# Reading a minibinder's interface with a Cytophaga barrel protein

A lone tryptophan sat in a loop of our binding site, on the outer membrane protein beta-barrel domain-containing protein from Cytophaga. In the starting model, it met another tryptophan, supplied by a 94-residue minibinder. Every structure and outcome here came from computation rather than measurement.

The target: MKKLSIVLTCILGIVISVQAQKGYFGFRVGAANPNYYGSDFSDAKSASSISPIWTPTAGFYINSEISDYFWIKTEFNYVNRGYTHKEAGKTLKTNYYCIDVYPVTPAFHYKGAQIFAGPSVTLLVASNRDTLIGGEVKKIADNKLDGINRYDIGIMAGVEYEFNFGLNIGVRMVRGFTSLYEPVNSIQTQWFNQTYLFTLGYSIGKKPESK

The starting binder: DILEIDITLKKVKRDGKDRLVITIVTNDGDVGWIPIPFNADEGLLIYLLIHKLKIIRKEIKEKDAKEIAKKVLKEVKKMEKDDRPKRITVKVEN

In silico complex, binder last:
Amino acid sequence: MKKLSIVLTCILGIVISVQAQKGYFGFRVGAANPNYYGSDFSDAKSASSISPIWTPTAGFYINSEISDYFWIKTEFNYVNRGYTHKEAGKTLKTNYYCIDVYPVTPAFHYKGAQIFAGPSVTLLVASNRDTLIGGEVKKIADNKLDGINRYDIGIMAGVEYEFNFGLNIGVRMVRGFTSLYEPVNSIQTQWFNQTYLFTLGYSIGKKPESK
Amino acid sequence: DILEIDITLKKVKRDGKDRLVITIVTNDGDVGWIPIPFNADEGLLIYLLIHKLKIIRKEIKEKDAKEIAKKVLKEVKKMEKDDRPKRITVKVEN
């Protein structure tokens, strides 16, 4: 009885594996370093003390093993963006709260290592601005999104290593092609997002090798 | 009640040409950036300033926005012979 049940379970498992592609659900946390590029940003940085910030990121993903060497990733991430600058004797910290979607990311996979690149969509959902006075953060603006593009179309590329038990570490860059600012009188401000992400993730359902 | 608007004007150089960076900061936390050629048309500069001010404060009176833009233009003209940063602080009633 037990031996027959084990054999039938193994046969069913083999048949299911042949007919289904493996998908691994997981979640991820990390640090983001949002930066900017573009000629108008360069002018602003030359004129002001604009500094990058470090922000949290967290999200979830589905990694689909299409073959031993070819995987497709689908990811949804919460990513804070923004910068600090000094103006009028004040330090101002601008925060943009974003949702990043990487809907289809082809990846080359080899022994747990991956190199990947694909499209990105960033949705701006909220903002605030804080003033740092005497070492104390004071919120001075909330959710003012007028004149700011609410989405950013771009590319994402990165590398990742995943251990057999499902823990992974990764570095990726998201480069946006939609200006932060809406165009004015057909003038497009050249101020674009470039964000670096450093991540720690866990894929559910992976088992370490025996022994 | 009272909106305090700080406007900073700085000249920078890119590719051998003078650029003007206008930074607008308000006491309620709005920030605006207007990078533009230093020798840009005065009408374009005024238009961009008024447009940015209306984005920052939708209920700003047209009269107040125009007065601010004219003050900025006056300071920009001073910068033709004086490369030092200029700063304008304006208070407007809501």
């Amino acid at each position: 009885m037990k031996k027959l049940s084990i054999v039938l379970t193994c046969i069913l498992g083999i048949v299911i594996s042949v007919q289904a592609q493996k998908g691994y659900f997981g979640f991820r946390v990390g640090a983001a370093n949002p930066n900017y590029y573009g000629s108008d940003f360069s002018d602003a940085k030359s004129a002001s003390s604009i500094s990058p910030i470090w922000t949290p990121t967290a999200g979830f993903y589905i990694n689909s093993e299409i073959s031993d060497y070819f995987w497709i990733k689908t990811e949804f991430n919460y990513v804070n963006r923004g910068y600090t600058h000094k103006e009028a004797g004040k330090t101002l910290k601008t925060n943009y709260y974003c949702i990043d979607v990487y809907p289809v990311t082809p990846a080359f996979h080899y022994k747990g290592a991956q190199i990947f690149a694909g499209p990105s969509v960033t949705l701006l959902v909220a903002s605030n601005r804080d003033t740092l006075i005497g070492g104390e953060v004071k919120k001075i603006a909330d959710n003012k999104l007028d004149g700011i593009n609410r989405y950013d179309i771009g590319i994402m590329a990165g590398v990742e290593y995943e251990f057999n038990f499902g823990l992974n570490i990764g570095v990726r860059m998201v480069r946006g092609f939609t200006s932060l600012y809406e165009p004015v009188n057909s003038i497009q401000t050249q101020w674009f997002n470039q964000t670096y992400l450093f991540t720690l993730g866990y894929s559910i359902g992976k088992k370490p090798e025996s022994k | 009640d009272i909106l305090e608007i700080d406007i900073t004007l700085k000249k920078v150089k890119r590719d051998g040409k003078d650029r003007l960076v206008i930074t607008i900061v308000t006491n309620d936390g709005d920030v605006g950036w207007i990078p533009i050629p230093f020798n840009a048309d005065e009408g374009l500069l005024i238009y961009l300033l008024i447009h940015k001010l209306k984005i920052i404060r939708k209920e700003i009176k047209e009269k107040d926005a125009k007065e601010i833009a004219k003050k900025v233009l006056k300071e920009v003209k001073k910068m033709e012979k004086d490369d030092r940063p200029k700063r304008i602080t304006v208070k407007v009633e809501n």

That pair was target Trp191 and binder Trp33. Each design made a few swaps in the template, meaning the best binder so far.

## The binder's strands and helix

We began with R14Y and V31D. Arg14, on the binder's first strand, touched target Ser39 and formed a salt bridge with target Asp43. Val31, on the third strand, lay against target His85 and Arg129. When both swaps were introduced, predicted binding was greatly weakened. No reliable pose emerged, and either swap could have been responsible.

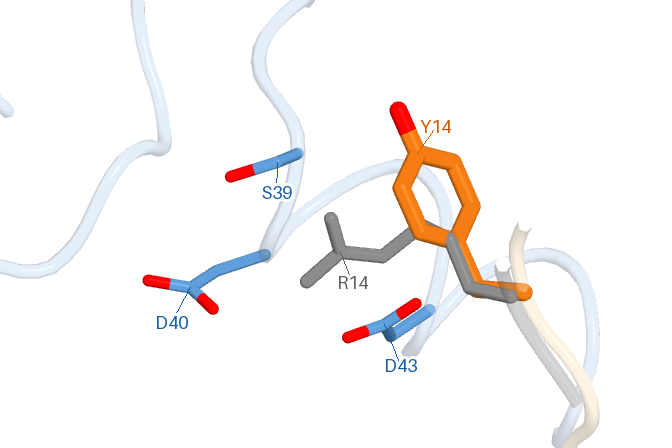
R14Y overlaid on the template's pose, with the old side chain gray, the new one orange, and target Ser39, Asp40 and Asp43 blue. Each close-up shows one of several predicted models, with close polar atoms joined by dashes; a bond that most other predictions lack is treated as absent in the text.

Next came T23I, D28E and I55N. Second-strand Thr23 touched target Glu87, loop residue Asp28 paired with target Lys144, and helical Ile55 rested on target Asp146 and Gly147. In this variant, the binder's modelled hold was stronger, and it became the template. Ile23 still met Glu87, which gained a salt bridge to binder Lys10, while Glu28 and Asn55 only grazed the target. That bridge may have helped, but no swap was isolated.

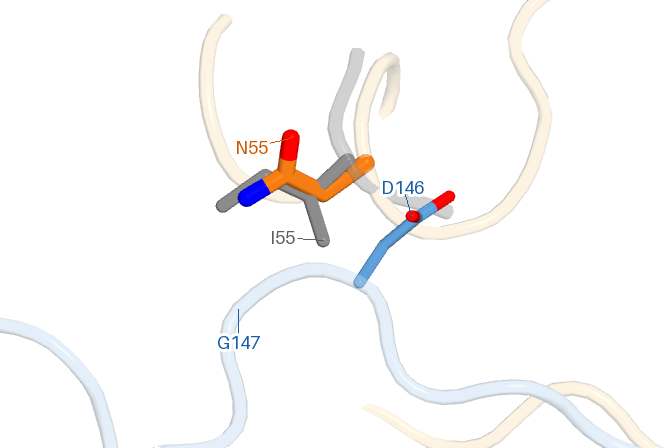
I55N beside target Asp146 and Gly147.

Y47L and N55A changed the helix, where Tyr47 leaned on target Asn185 and Asn55 brushed target Asp146 and Gly147. After these swaps, computed affinity was lower. The smaller side chains kept the same partners, so the contacts did not explain the loss.

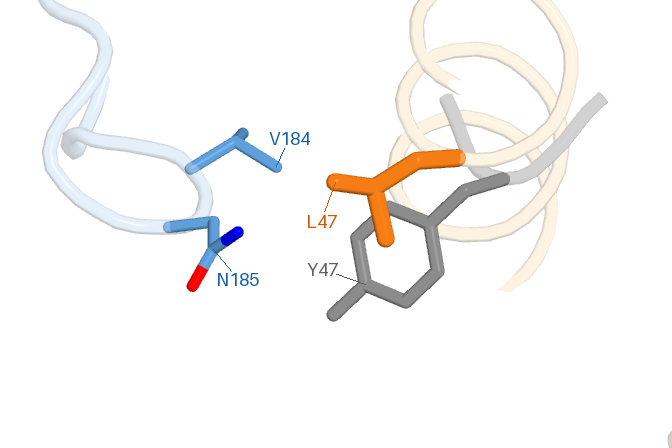
Y47L near target Val184 and Asn185.

## The first strand and the loop at position 28

R14H and E28K replaced the arginine paired with target Asp43 and a glutamate skimming target Ile140 and Ala141. Together they were expected to lower affinity sharply. His14 made a hydrogen bond to Asp43, and Lys28 hardly reached Ile140. Histidine, shorter and mostly neutral, was probably a poor substitute for arginine opposite an acid.

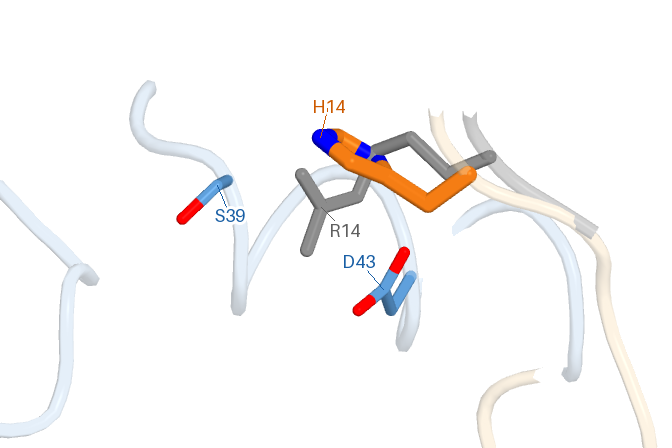
R14H with target Ser39 and Asp43.

R14M and E28M revisited that same salt bridge and glancing loop contact. This form was predicted to grip far less tightly, and it could not be placed with confidence. Methionine offered length without charge, suggesting again that arginine's charge mattered, although position 14 never changed alone.

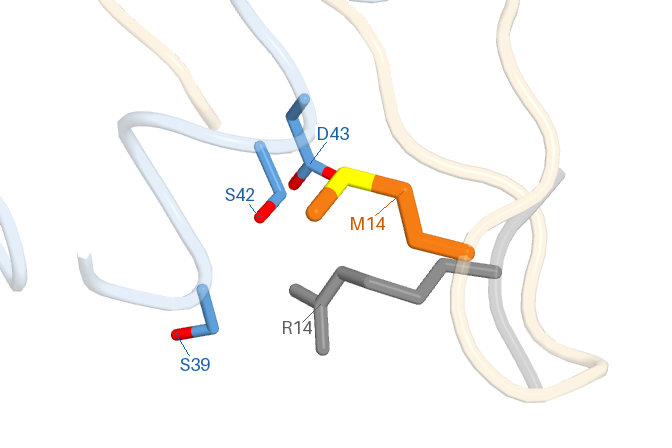
R14M overlaid on the template's pose, near target Ser39, Ser42 and Asp43.

## Across the sheet and its neighbouring loops

V31D was then combined with K61S. Val31 contacted target His85 and Arg129, whereas loop residue Lys61 had no steady partner. Incorporating both was predicted to boost affinity, and they were carried forward. Asp31 formed hydrogen bonds with target Tyr83 and His85, and binder Asp6 gained a salt bridge to target Lys90. A carboxylate likely suited those polar rings better than valine did. In hindsight, this pointed to R14Y as the first design's problem.

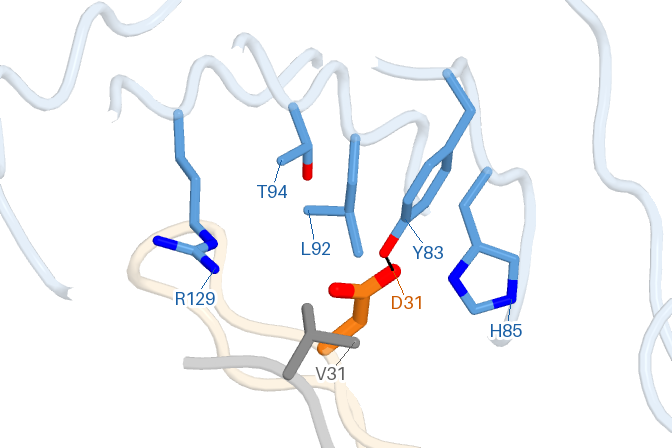
V31D among target Tyr83, His85, Leu92, Thr94 and Arg129.

T8Q and R57Y followed. First-strand Thr8 hydrogen-bonded to target Glu87, and loop residue Arg57 sat near the like charge of target Lys144. When these entered the template, modelled binding was severely weakened. With no dependable pose, the cause stayed unclear; any relief of charge repulsion was apparently not enough.

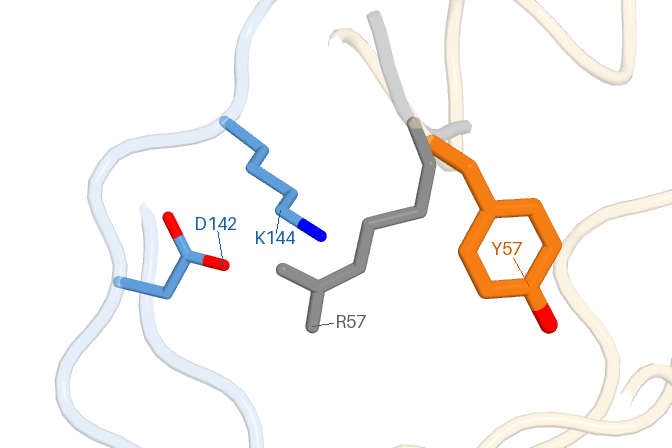
R57Y overlaid on the template's pose, beside target Asp142 and Lys144.

D6E, V12Y and V25L each enlarged a strand residue. Asp6 met target Ala88 and Lys90, Val12 fitted against target Asp43, Ser46 and Ala47, and Val25 touched target Glu87 and Leu92. In this variant, the predicted hold was much weaker. The binder's placement became uncertain, perhaps because tyrosine was too bulky to lie against the target's helix.

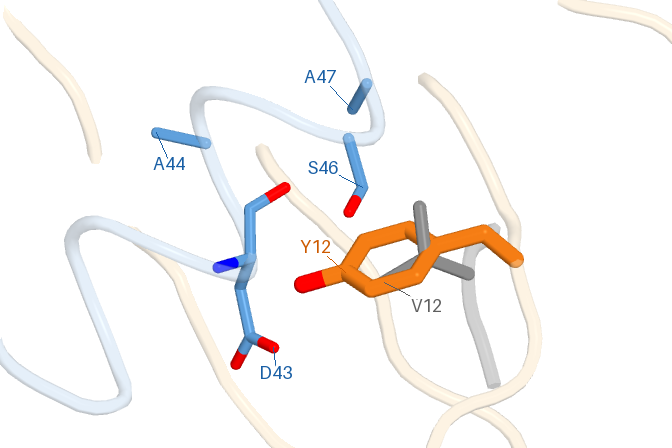
V12Y with target Asp43, Ala44, Ser46 and Ala47.

Then came V21A, T26Y and R87E. On the second strand, Val21 contacted target Asp43 and Ala47, and Thr26 grazed target Lys90 and Leu92. Fourth-strand Arg87 rested on target Ala88. After the swaps, expected affinity was far lower, with no trustworthy pose. Lost packing at position 21 was one plausible cause among several.

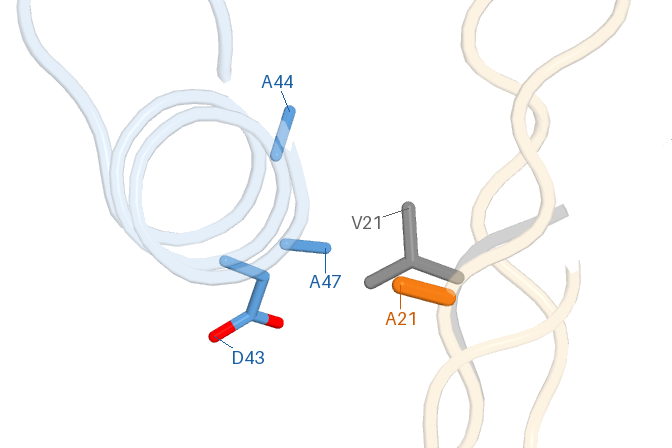
V21A overlaid on the template's pose, near target Asp43, Ala44 and Ala47.

## The third strand and the helix face

D30P, D31N and H51Y altered Asp30, paired with target Lys144; Asp31, bonded to target Tyr83 and His85; and helical His51, against target Val184. They were expected to lower affinity substantially. Tyr51 kept its contact, but Pro30 lost the salt bridge and Asn31 lost the hydrogen bonds. Removing those carboxylates probably hurt, and proline may also have strained the strand.

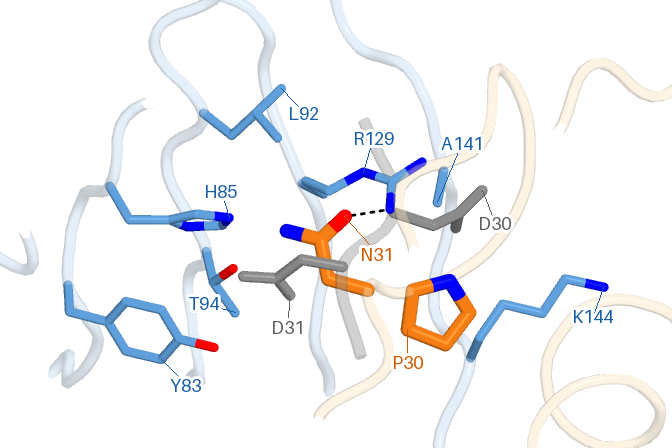
D31N and D30P amid target Tyr83, His85, Arg129, Ala141 and Lys144.

N39K changed a loop residue with no lasting target contact, and L44E a helix residue touching target Ile187. This form gripped more tightly in the prediction and became the template. Glu44 still touched Ile187, and Lys39 remained unengaged. Elsewhere, binder Trp33 gained a hydrogen bond to target Ser48 and packing against target Tyr83, while binder Thr8 lost its hydrogen bond. A better-seated tryptophan may have contributed, since contacts at the swapped positions explained little.

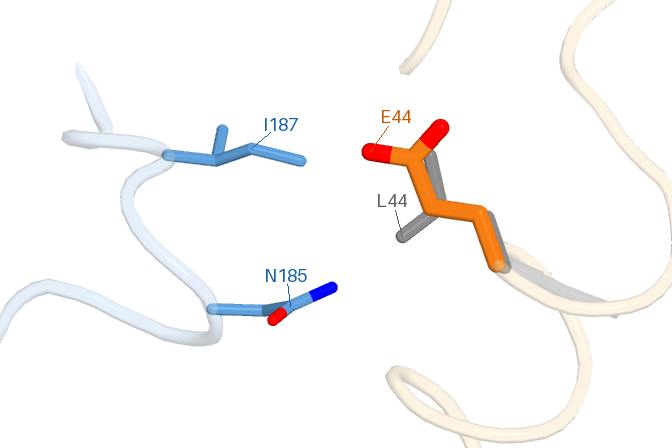
L44E beside target Asn185 and Ile187.

## Charges facing the target's helix

R19E and E44K reversed two charges. Second-strand Arg19 bridged to target Asp40 and Asp43, while Glu44 lay on target Ile187. Incorporating these swaps was computed to reduce affinity greatly, leaving no convincing pose. Glu19 would have faced the aspartates, making repulsion a likely explanation.

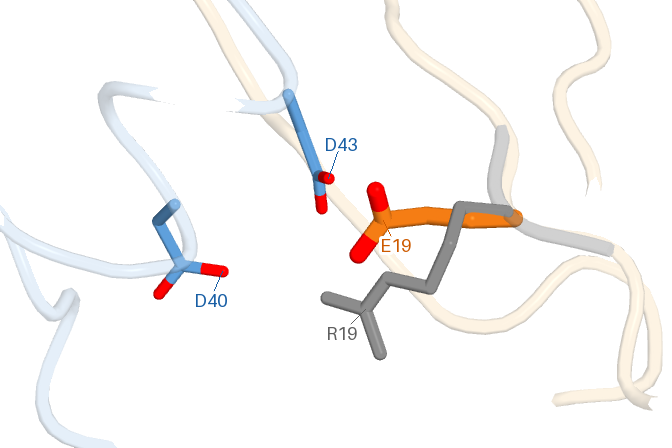
R19E overlaid on the template's pose, with target Asp40 and Asp43.

K10E and R14E both lay on the first strand. Lys10 hydrogen-bonded to the backbone of target Ala47, and Arg14 paired with target Asp43. When they were introduced, predicted binding was drastically weakened. The model settled on no clear arrangement, consistent with acidic residues being unwelcome opposite this acidic helix.

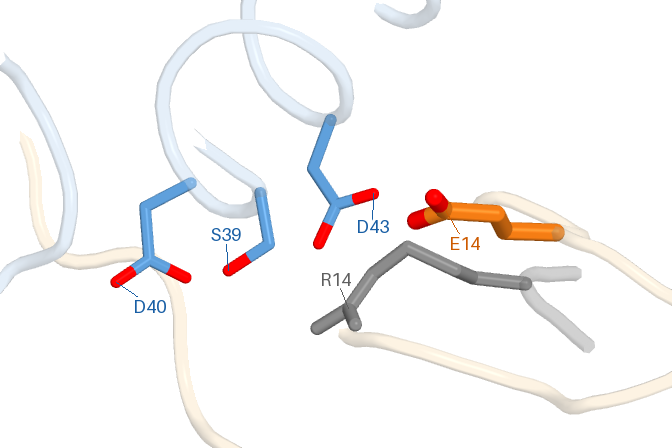
R14E near target Ser39, Asp40 and Asp43.

## Against the target's strands and loops

G29M, H51I and I56M came together. Third-strand Gly29 skimmed target Leu92, Arg129, Thr131 and Ile140. On the helix, His51 touched target Val184, and Ile56 made a backbone hydrogen bond to target Lys144. In this variant, the computed hold was far weaker. Both helix contacts survived and Met29 pressed against Leu92 and Ile140, but binder Trp33 lost its bond to target Ser48, and Asp31 its packing against target Tyr83. The bulk replacing glycine may have shifted the strand.

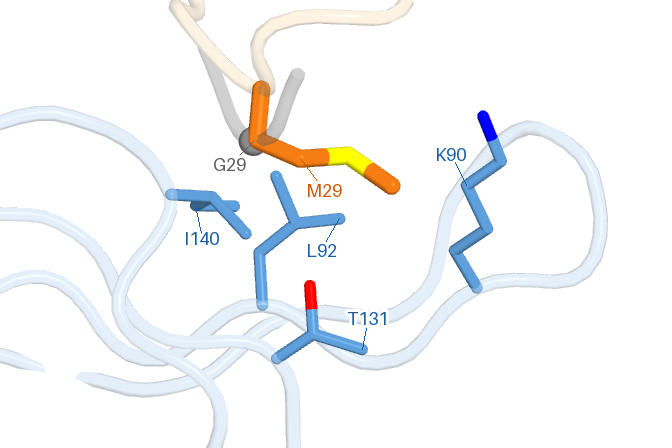
G29M among target Lys90, Leu92, Thr131 and Ile140.

V25Y, D31Q and E44F replaced the valine on target Glu87 and Leu92, the aspartate bonded to target Tyr83 and His85, and the glutamate on target Ile187. They were expected to lower affinity steeply. Yet Tyr25 added target Ala88, Gln31 kept the hydrogen bonds and added target Thr94, and Phe44 stayed on Ile187. Meanwhile, binder Asp6 lost its salt bridge and Trp33 its bond to target Ser48. The larger side chains perhaps gained local contacts at the expense of overall fit.

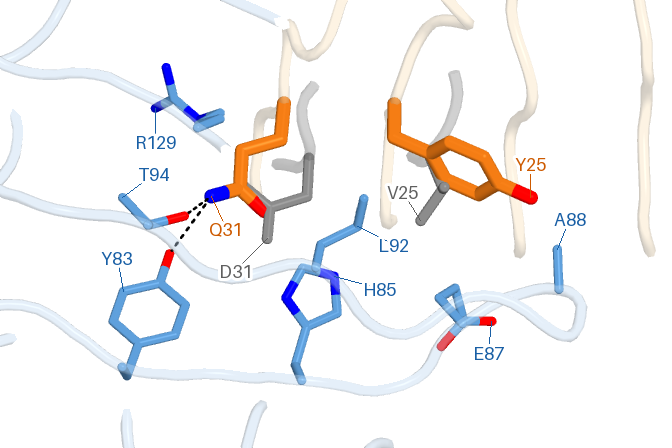
D31Q and V25Y with target Tyr83, His85, Glu87, Ala88, Leu92 and Thr94.

## The whole interface

The best design carried T23I, D28E, V31D, N39K, L44E, I55N and K61S. It had a confidently modelled interface and was predicted to bind far better than the starting binder.

Its sequence: DILEIDITLKKVKRDGKDRLVIIIVTNEGDDGWIPIPFKADEGELIYLLIHKLKNIRKEISEKDAKEIAKKVLKEVKKMEKDDRPKRITVKVEN

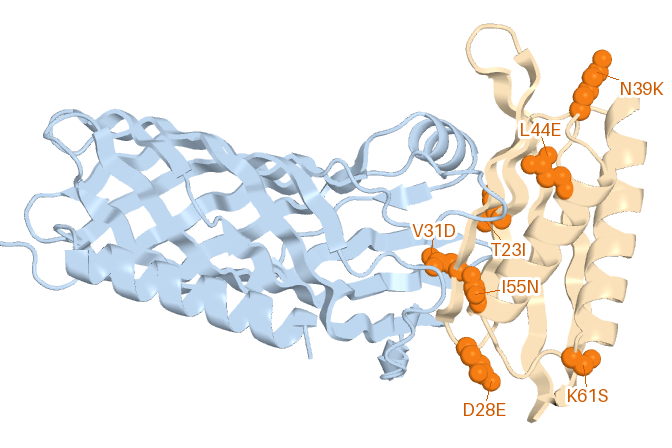
The final complex, with the target pale blue, the binder pale orange, and side chains that differ from the start as orange spheres.

So what did this target want? Because swaps always came in groups, each preference remained an inference. Opposite target Asp40, Asp43 and Ala47, the predictions favored the binder's positive Lys10, Arg14 and Arg19, alongside compact Val12 and Val21. At target Tyr83 and His85, they favored a short carboxylate, binder Asp31, over valine, asparagine or glutamine. Beside it, binder Trp33, never swapped, supplied broad aromatic packing.

Modest hydrophobic side chains at binder positions 23 and 25 covered target Glu87 and Leu92, binder Asp6 and Asp30 paired with target lysines, and binder Tyr47, Leu48 and His51 lined the loop around target Val184. The predictions disfavored designs that removed positive charge facing the acidic helix, gave up the aspartate at position 31, or added bulk at positions 12, 25 or 29.